# Editing a minibinder against Roseateles Hcp

The target was the type VI secretion system secreted protein Hcp, from Roseateles.

Target sequence: MPGNAFIRFEKNDGGLAPGESQQAGHPGSGGWIDLGDWSWSAEAEASHLKGTGAAIGKPSAGALSISHFYDKSSPVLLQFIVRGVHFKTVTIDMLKQSGKDQPELFFQLICKDAFITKVSSSAGEDGTVNQEVEFVFKQIALGYKRQNSDGSLAAAQFFRWNVAEMTQATPDIRMTIQ

Starting minibinder: SPELLSVDEGGKINITPALQALMEAESEEEVKELERQFFKQLREKLSPEIVEEYKPFFEALFQFFLEVIKENN

Predicted starting complex, target first:
């Protein structure tokens, strides 16, 4: 995965967790947090592992887990889980070099109707402090631009899914990737 | 065969490796092969019942990346 990734947490009232990103187009003042790793999981109960034979359970929501270095967002995100804050959107933007003066947005993932289920911090052996944040959501949209052989990016293609209902979504998740 | 998913003891199905591979795919055949491998690995780890429950989602996701290749070639 490219290392030029950012995450933004927007509450239902439009308020943002503050960020420290210095990337042009993704400033911390706009709520952009420098993102480390992220992972996306679907959920099945342990009884559905091979060899258990349990009844089918309905998926409830997808889950994302992310990591970032400790920054000004970190105590705020901890307050959000303590207070049970819900988010209108959580956005992940990933940029890559495409031959333009600035890196270009090639991947955008937007989760709708989300809330944080875990916040934890740990210090590494090198003295850095990392924070892990896990959240669940009801809907997800992906926007992706394939890179052409000349390095330029193709037009965005879109995937939308209602995870709570397990069906294709045609919804109003507005994406900025184009 | 690279690992395209992992399942933890709580039943979370981490599909991030499949996404990474799909973003690197350069042809329709690569996407179709990734889909075959993904479902093989999924059936090895999960009951048939839950594989069927998730099948529409995973098929739609793989079809999305197939369309990305087709639309942008």
């Amino acid at each position: 995965m490219p290392g030029n990734a950012f995450i933004r947490f927007e509450k239902n009232d439009g308020g943002l967790a503050p960020g420290e990103s210095q990337q042009a187009g993704h400033p911390g003042s706009g709520g952009w947090i420098d993102l480390g790793d992220w992972s996306w999981s679907a959920e099945a109960e342990a009884s559905h592992l091979k060899g258990t034979g349990a009844a089918i359970g309905k998926p409830s929501a997808g889950a994302l887990s992310i990591s970032h270095f400790y920054d000004k967002s970190s105590p705020v995100l901890l307050q959000f889980i303590v207070r049970g804050v819900h988010f209108k959107t959580v956005t992940i933007d990933m940029l890559k070099q495409s031959g333009k003066d600035q890196p270009e947005l090639f991947f955008q993932l937007i989760c709708k109707d989300a809330f944080i289920t875990k916040v934890s911090s740990s210090a590494g052996e090198d003295g850095t402090v990392n924070q892990e944040v896990e959240f669940v959501f009801k809907q997800i949209a992906l926007g992706y631009k394939r890179q052409n052989s000349d390095g330029s990016l193709a037009a965005a293609q879109f995937f939308r899914w209602n995870v709570a209902e397990m069906t294709q979504a045609t919804p109003d998740i507005r994406m900025t990737i184009q | 065969s690279p690992e395209l998913l992992s399942v933890d003891e709580g039943g979370k199905i981490n599909i991030t490796p499949a996404l990474q591979a799909l973003m690197e795919a350069e042809s329709e055949e690569e996407v179709k092969e990734l889909e075959r491998q993904f479902f093989k690995q999924l059936r090895e780890k999960l009951s048939p019942e839950i594989v069927e429950e998730y099948k529409p989602f995973f098929e739609a996701l793989f079809q999305f990346f197939l369309e990305v290749i087709k639309e942008n070639n």

All structures and binding changes described here were computed predictions, with nothing measured at the bench.

## F65W

F65W was predicted to leave binding about the same, so the starting sequence remained the working design. In the binder's third helix, tryptophan lay against the target's Tyr144 just as phenylalanine had, while binder Ile69 lost contact with target Arg146. The larger ring apparently fitted without adding anything useful.

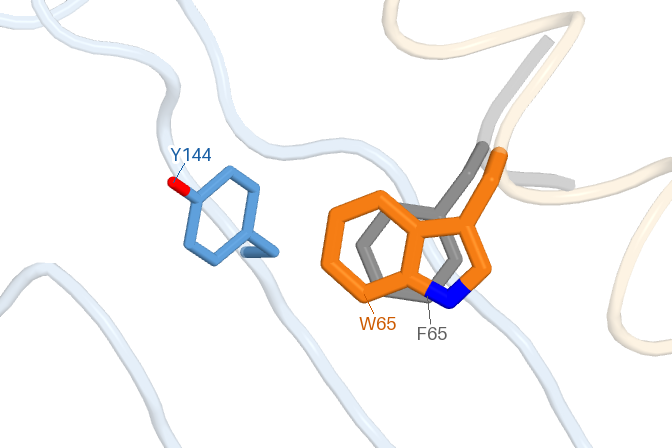
F65W beside target Tyr144, with the old side chain gray, the new one orange and target residues blue. These views use one predicted model apiece and draw its polar contacts as dashes; the discussion ignores those that don't recur across predictions.

## P2R and E53A

Together, P2R and E53A were predicted to improve binding, and this mutant became the working design. Binder position 2, in a loop, had no lasting target contact as either residue. In the third helix, Ala53 kept the glutamate's contact with target Pro59. A small, helix-friendly side chain may suit that nonpolar ring better than a charged one, but neither edit was tested alone.

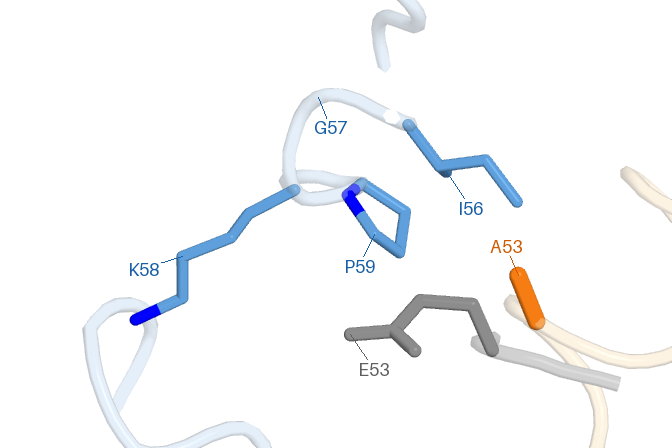
E53A with target Ile56, Gly57, Lys58 and Pro59.

## L61K and I69M

The pair L61K and I69M was predicted to impair binding severely and was discarded. These third-helix residues had rested on the target, Leu61 on Phe159 and Ile69 on Arg146, but the mutant could not be docked reliably. Putting a charge on a hydrophobic patch was a plausible cause, though the methionine may have contributed.

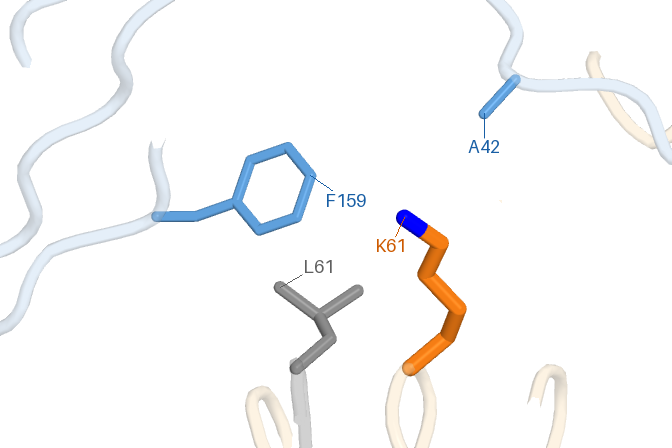
L61K with target Ala42 and Phe159.

## Y54V and N73W

Combining Y54V with N73W impaired predicted binding, and neither was kept. Tyr54, in the binder's third helix, had contacted target Ala42, Pro59 and Ser60 and hydrogen-bonded to the backbone of Glu43 and Ser60. Valine only grazed target Pro59 and Met166, suggesting it was too short to fill the site. At the binder's tail, Trp73 lost the asparagine's faint contact with target Arg146, so the two effects could not be separated.

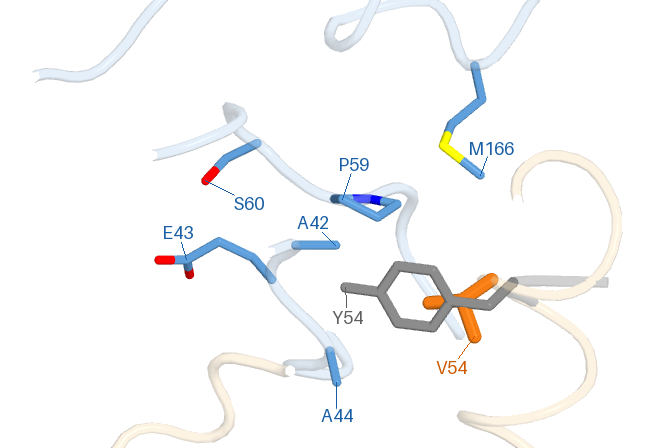
Y54V with target Ala42, Glu43, Ala44, Pro59, Ser60 and Met166.

## E49M

Predicted binding hardly moved with E49M, and the working design stood. Glu49, early in the binder's third helix, had leaned on target Ile56, whereas methionine found no stable partner. That contact therefore seemed dispensable.

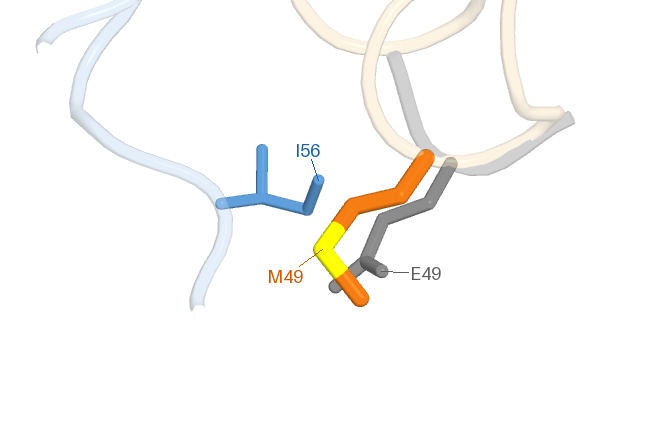
E49M beside target Ile56.

## Y54L

Y54L was predicted to improve binding and joined P2R and E53A in the working design. Leucine gave up the tyrosine's hydrogen bonds but, unlike valine, still packed against target Ala42, Pro59 and Ser60. Elsewhere in the third helix, binder Ala60 gained contact with target Phe159, and binder Ile50 left target His48. The site appeared to need nonpolar reach more than a hydroxyl group. Leucine also suits a helix better than valine does.

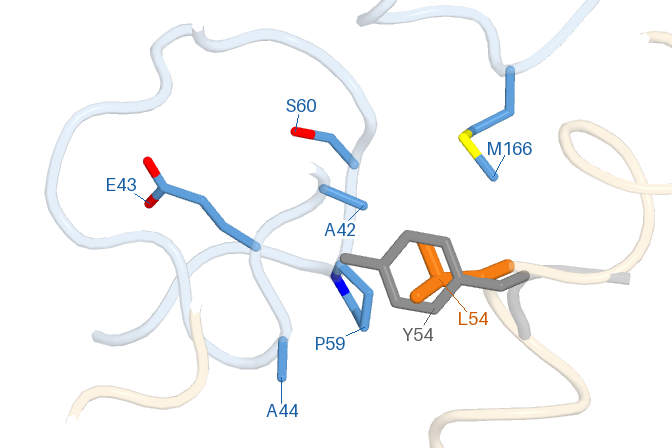
Y54L with target Ala42, Glu43, Ala44, Pro59, Ser60 and Met166.

## G10K and N14D

G10K with N14D made little difference to predicted binding and was not carried forward. The binder's loop residue Gly10 had no regular partner, and lysine merely brushed target Ala44. In the binder's second strand, Asp14 skimmed target Ser39, Trp40 and Ser41 as asparagine had. Neither new charge found a counterpart.

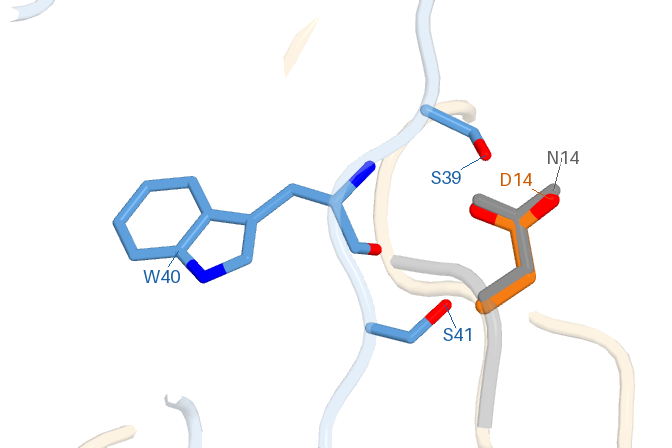
N14D with target Ser39, Trp40 and Ser41.

## I15G

I15G was predicted to impair binding, so isoleucine stayed. In the binder's first helix, Ile15 had both packed against target Trp40 and shared a backbone hydrogen bond with it. Glycine kept only a glancing contact. Removing the side chain probably cost hydrophobic packing and loosened the backbone that made the bond.

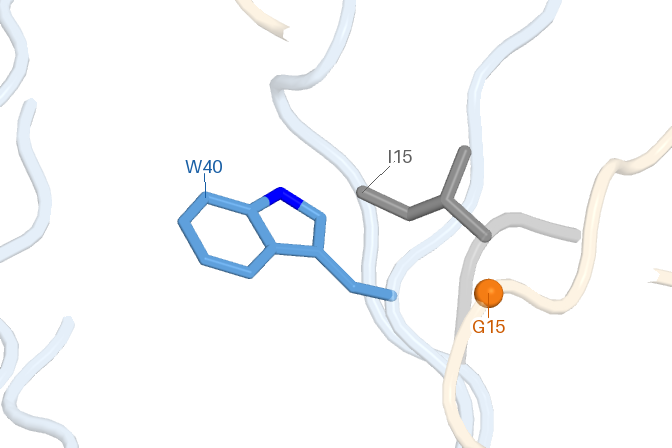
I15G beside target Trp40.

## M23I and F64V

Predicted binding fell sharply with M23I and F64V, which were dropped. Met23, in the binder's first helix, had lain against target Phe107 and Tyr144, with its backbone hydrogen-bonded to the latter. Phe64, in the third helix, had covered target Leu142, Gln157, Phe158 and Phe159. No trustworthy complex emerged for the mutant. Both replacements branch close to the backbone and have less reach, so either could have left this largely aromatic surface poorly covered.

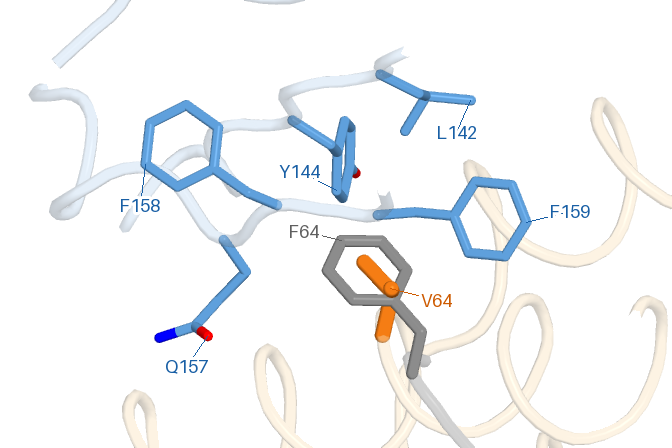
F64V with target Leu142, Tyr144, Gln157, Phe158 and Phe159.

## N14D

On its own, N14D left predicted binding essentially unchanged and was not adopted. This binder strand position again made only light contact with target Ser39, Trp40 and Ser41, consistent with a side chain peripheral enough to tolerate a charge.

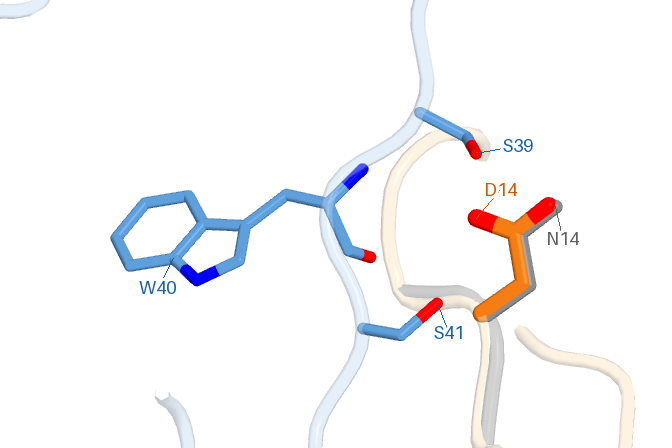
N14D alongside target Ser39, Trp40 and Ser41.

## I13E and F65P

I13E and F65P together were predicted to impair binding greatly, and the working design was retained. Ile13, in the binder's second strand, had paired backbones with target Ala42 and packed against it, while binder Phe65 had rested on target Tyr144. The mutant's placement was too uncertain to read contacts from. Glutamate brought charge to a nonpolar contact, and proline, unlike the tolerated tryptophan, tends to break a helix. Either could have been responsible.

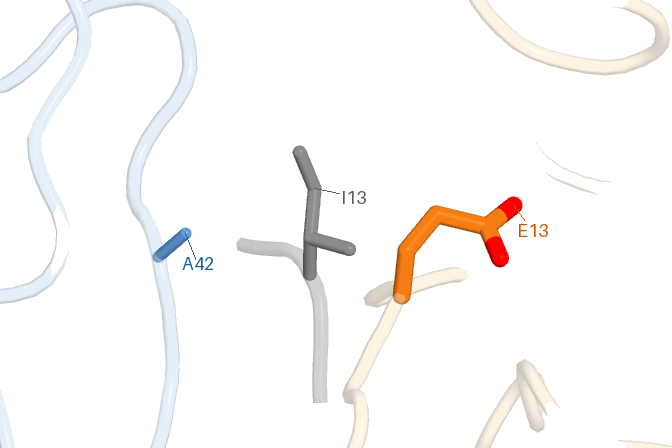
I13E beside target Ala42, with the mutant laid onto the earlier design's pose.

## K12I and N72W

The mutant carrying K12I and N72W showed impaired predicted binding and was set aside. Lys12, in the binder's second strand, had touched target Ser41 and formed a salt bridge with Glu134. Isoleucine lost both and contacted target Glu43 instead. At the end of the third helix, Trp72 stayed against target Arg146 but traded the asparagine's hydrogen bond with Gln157 for one to the Gln147 backbone. Target Arg146 gained hydrogen bonds to the binder's backbone at Met23 and Ala25 but lost binder Ile69. Either edit's lost polar pairing might have explained the decline.

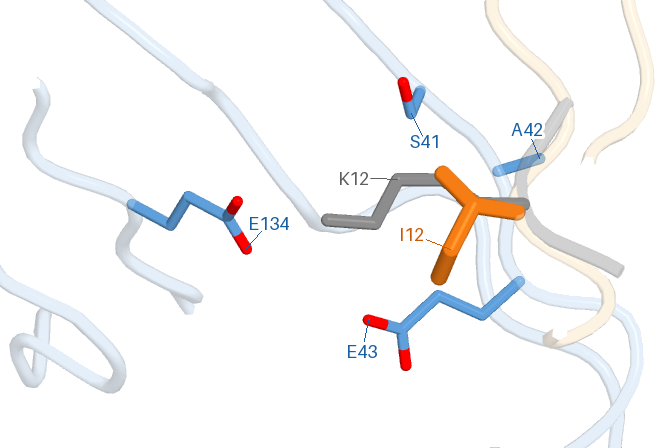
K12I with target Ser41, Ala42, Glu43 and Glu134.

## L46V

L46V was neutral for predicted binding, and leucine was kept. Neither side chain in this binder loop engaged the target consistently. The backbone hydrogen bond between binder Gly11 and target Ala44 disappeared, evidently at little cost.

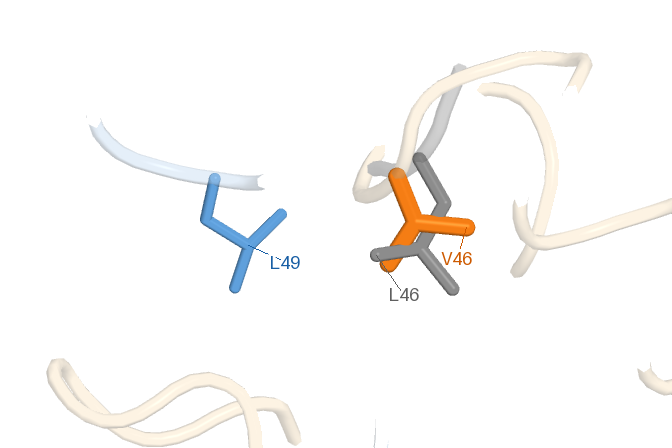
L46V with target Leu49.

## N72F

The single edit N72F was predicted to impair binding heavily and was rejected. Phenylalanine, at the end of the binder's third helix, packed against target Arg146 and Asn148 but could not replace the hydrogen bond to Gln157. Binder Ile69 lost target Arg146 and binder Glu71 lost target Gln157, although the binder's Ala25 backbone gained a bond to Arg146. As with tryptophan, a bulky ring seemed to disturb this polar corner. Tryptophan's ability to donate a hydrogen bond may have softened its effect, but its companion edit clouded the comparison.

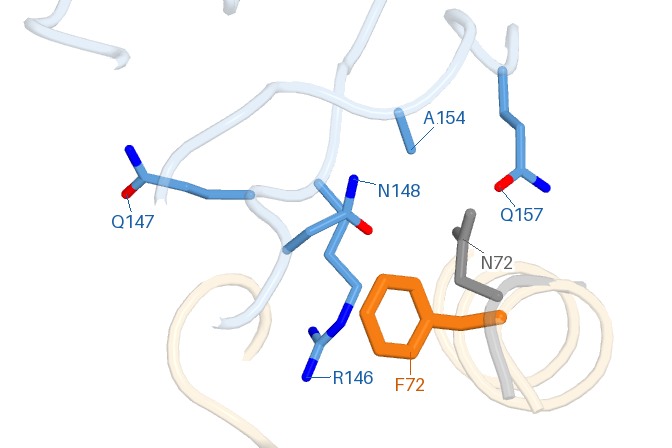
N72F with target Arg146, Gln147, Asn148, Ala154 and Gln157.

## E71G

With E71G, predicted binding held roughly level, and the working design did not change. Glu71, late in the binder's third helix, had packed against target Gln157, which glycine scarcely reached. New contacts may have compensated: the binder's Glu67 backbone hydrogen-bonded to Gln157, and binder Ile50 returned to target His48.

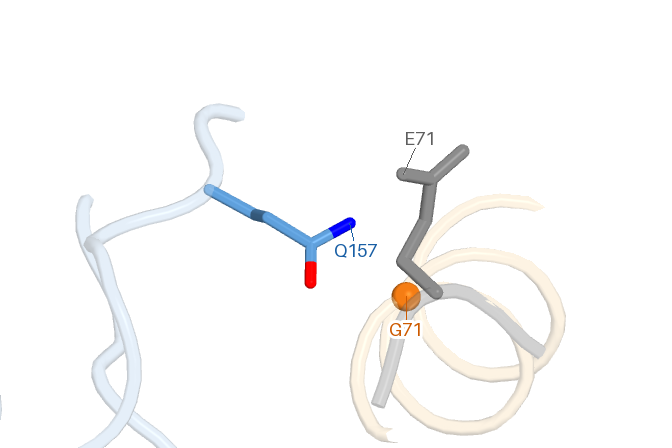
E71G beside target Gln157.

## E26I and F58N

E26I with F58N caused a large drop in predicted binding and was not kept. Glu26, in a binder loop, had been in marginal contact with target Arg146, as had Phe58, in the third helix, with target Ala42. The mutant had no dependable docked position. Such slight contacts did not explain the result, though replacing phenylalanine with a polar residue might have weakened the binder's own core.

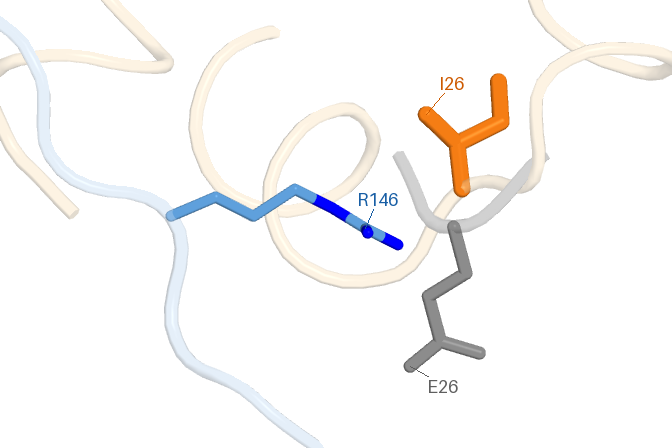
E26I beside target Arg146, with the mutant laid onto the earlier design's pose.

## What the predictions favored against Hcp

The best design carried P2R, E53A and Y54L. It had a confidently modelled interface and was predicted to bind better than the starting minibinder.

Final sequence: SRELLSVDEGGKINITPALQALMEAESEEEVKELERQFFKQLREKLSPEIVEALKPFFEALFQFFLEVIKENN

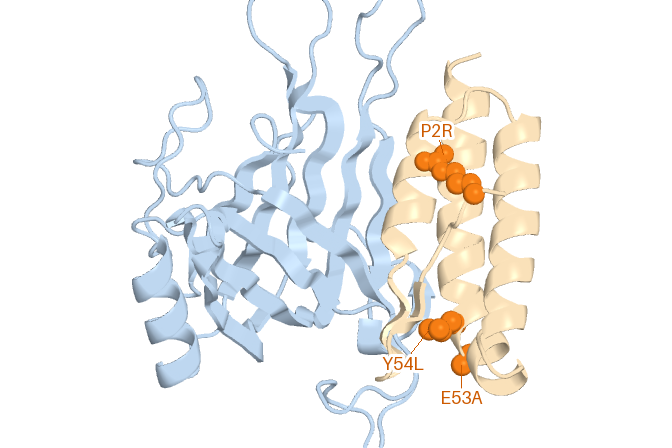
The whole final complex, with the target pale blue, the binder pale orange and side chains that differ from the start as orange spheres.

The predictions favored backbone pairing along the target's Trp40 to Ala44 stretch, supported by nonpolar binder residues Ile13 and Ile15. Binder Lys12 supplied a positive charge for target Glu134, although its value was never isolated.

They also favored broad hydrophobic cover of the target's aromatic face. Binder Leu19 and Met23 lay on target Phe107, while binder Phe57, Leu61, Phe64, Phe65 and Val68 spanned target Trp40, Tyr144, Phe159 and Trp161. Leu19, Phe57 and Val68 were never edited, so their roles rested on contacts alone. Near target Pro59, leucine was preferred at binder position 54, and alanine at 53 came with a predicted gain. Beside target Arg146 and Gln157, the small, hydrogen-bonding binder Asn72 fared best.

Binder positions 10, 14, 46, 49 and 71 tolerated the edits tried, as 65 did tryptophan. The clearest things to avoid were glycine at 15 and an aromatic ring at 72. Paired edits also argued, less directly, against charge at 13 or 61, shorter branched residues at 23, 54 or 64, a polar residue at 58 and proline at 65.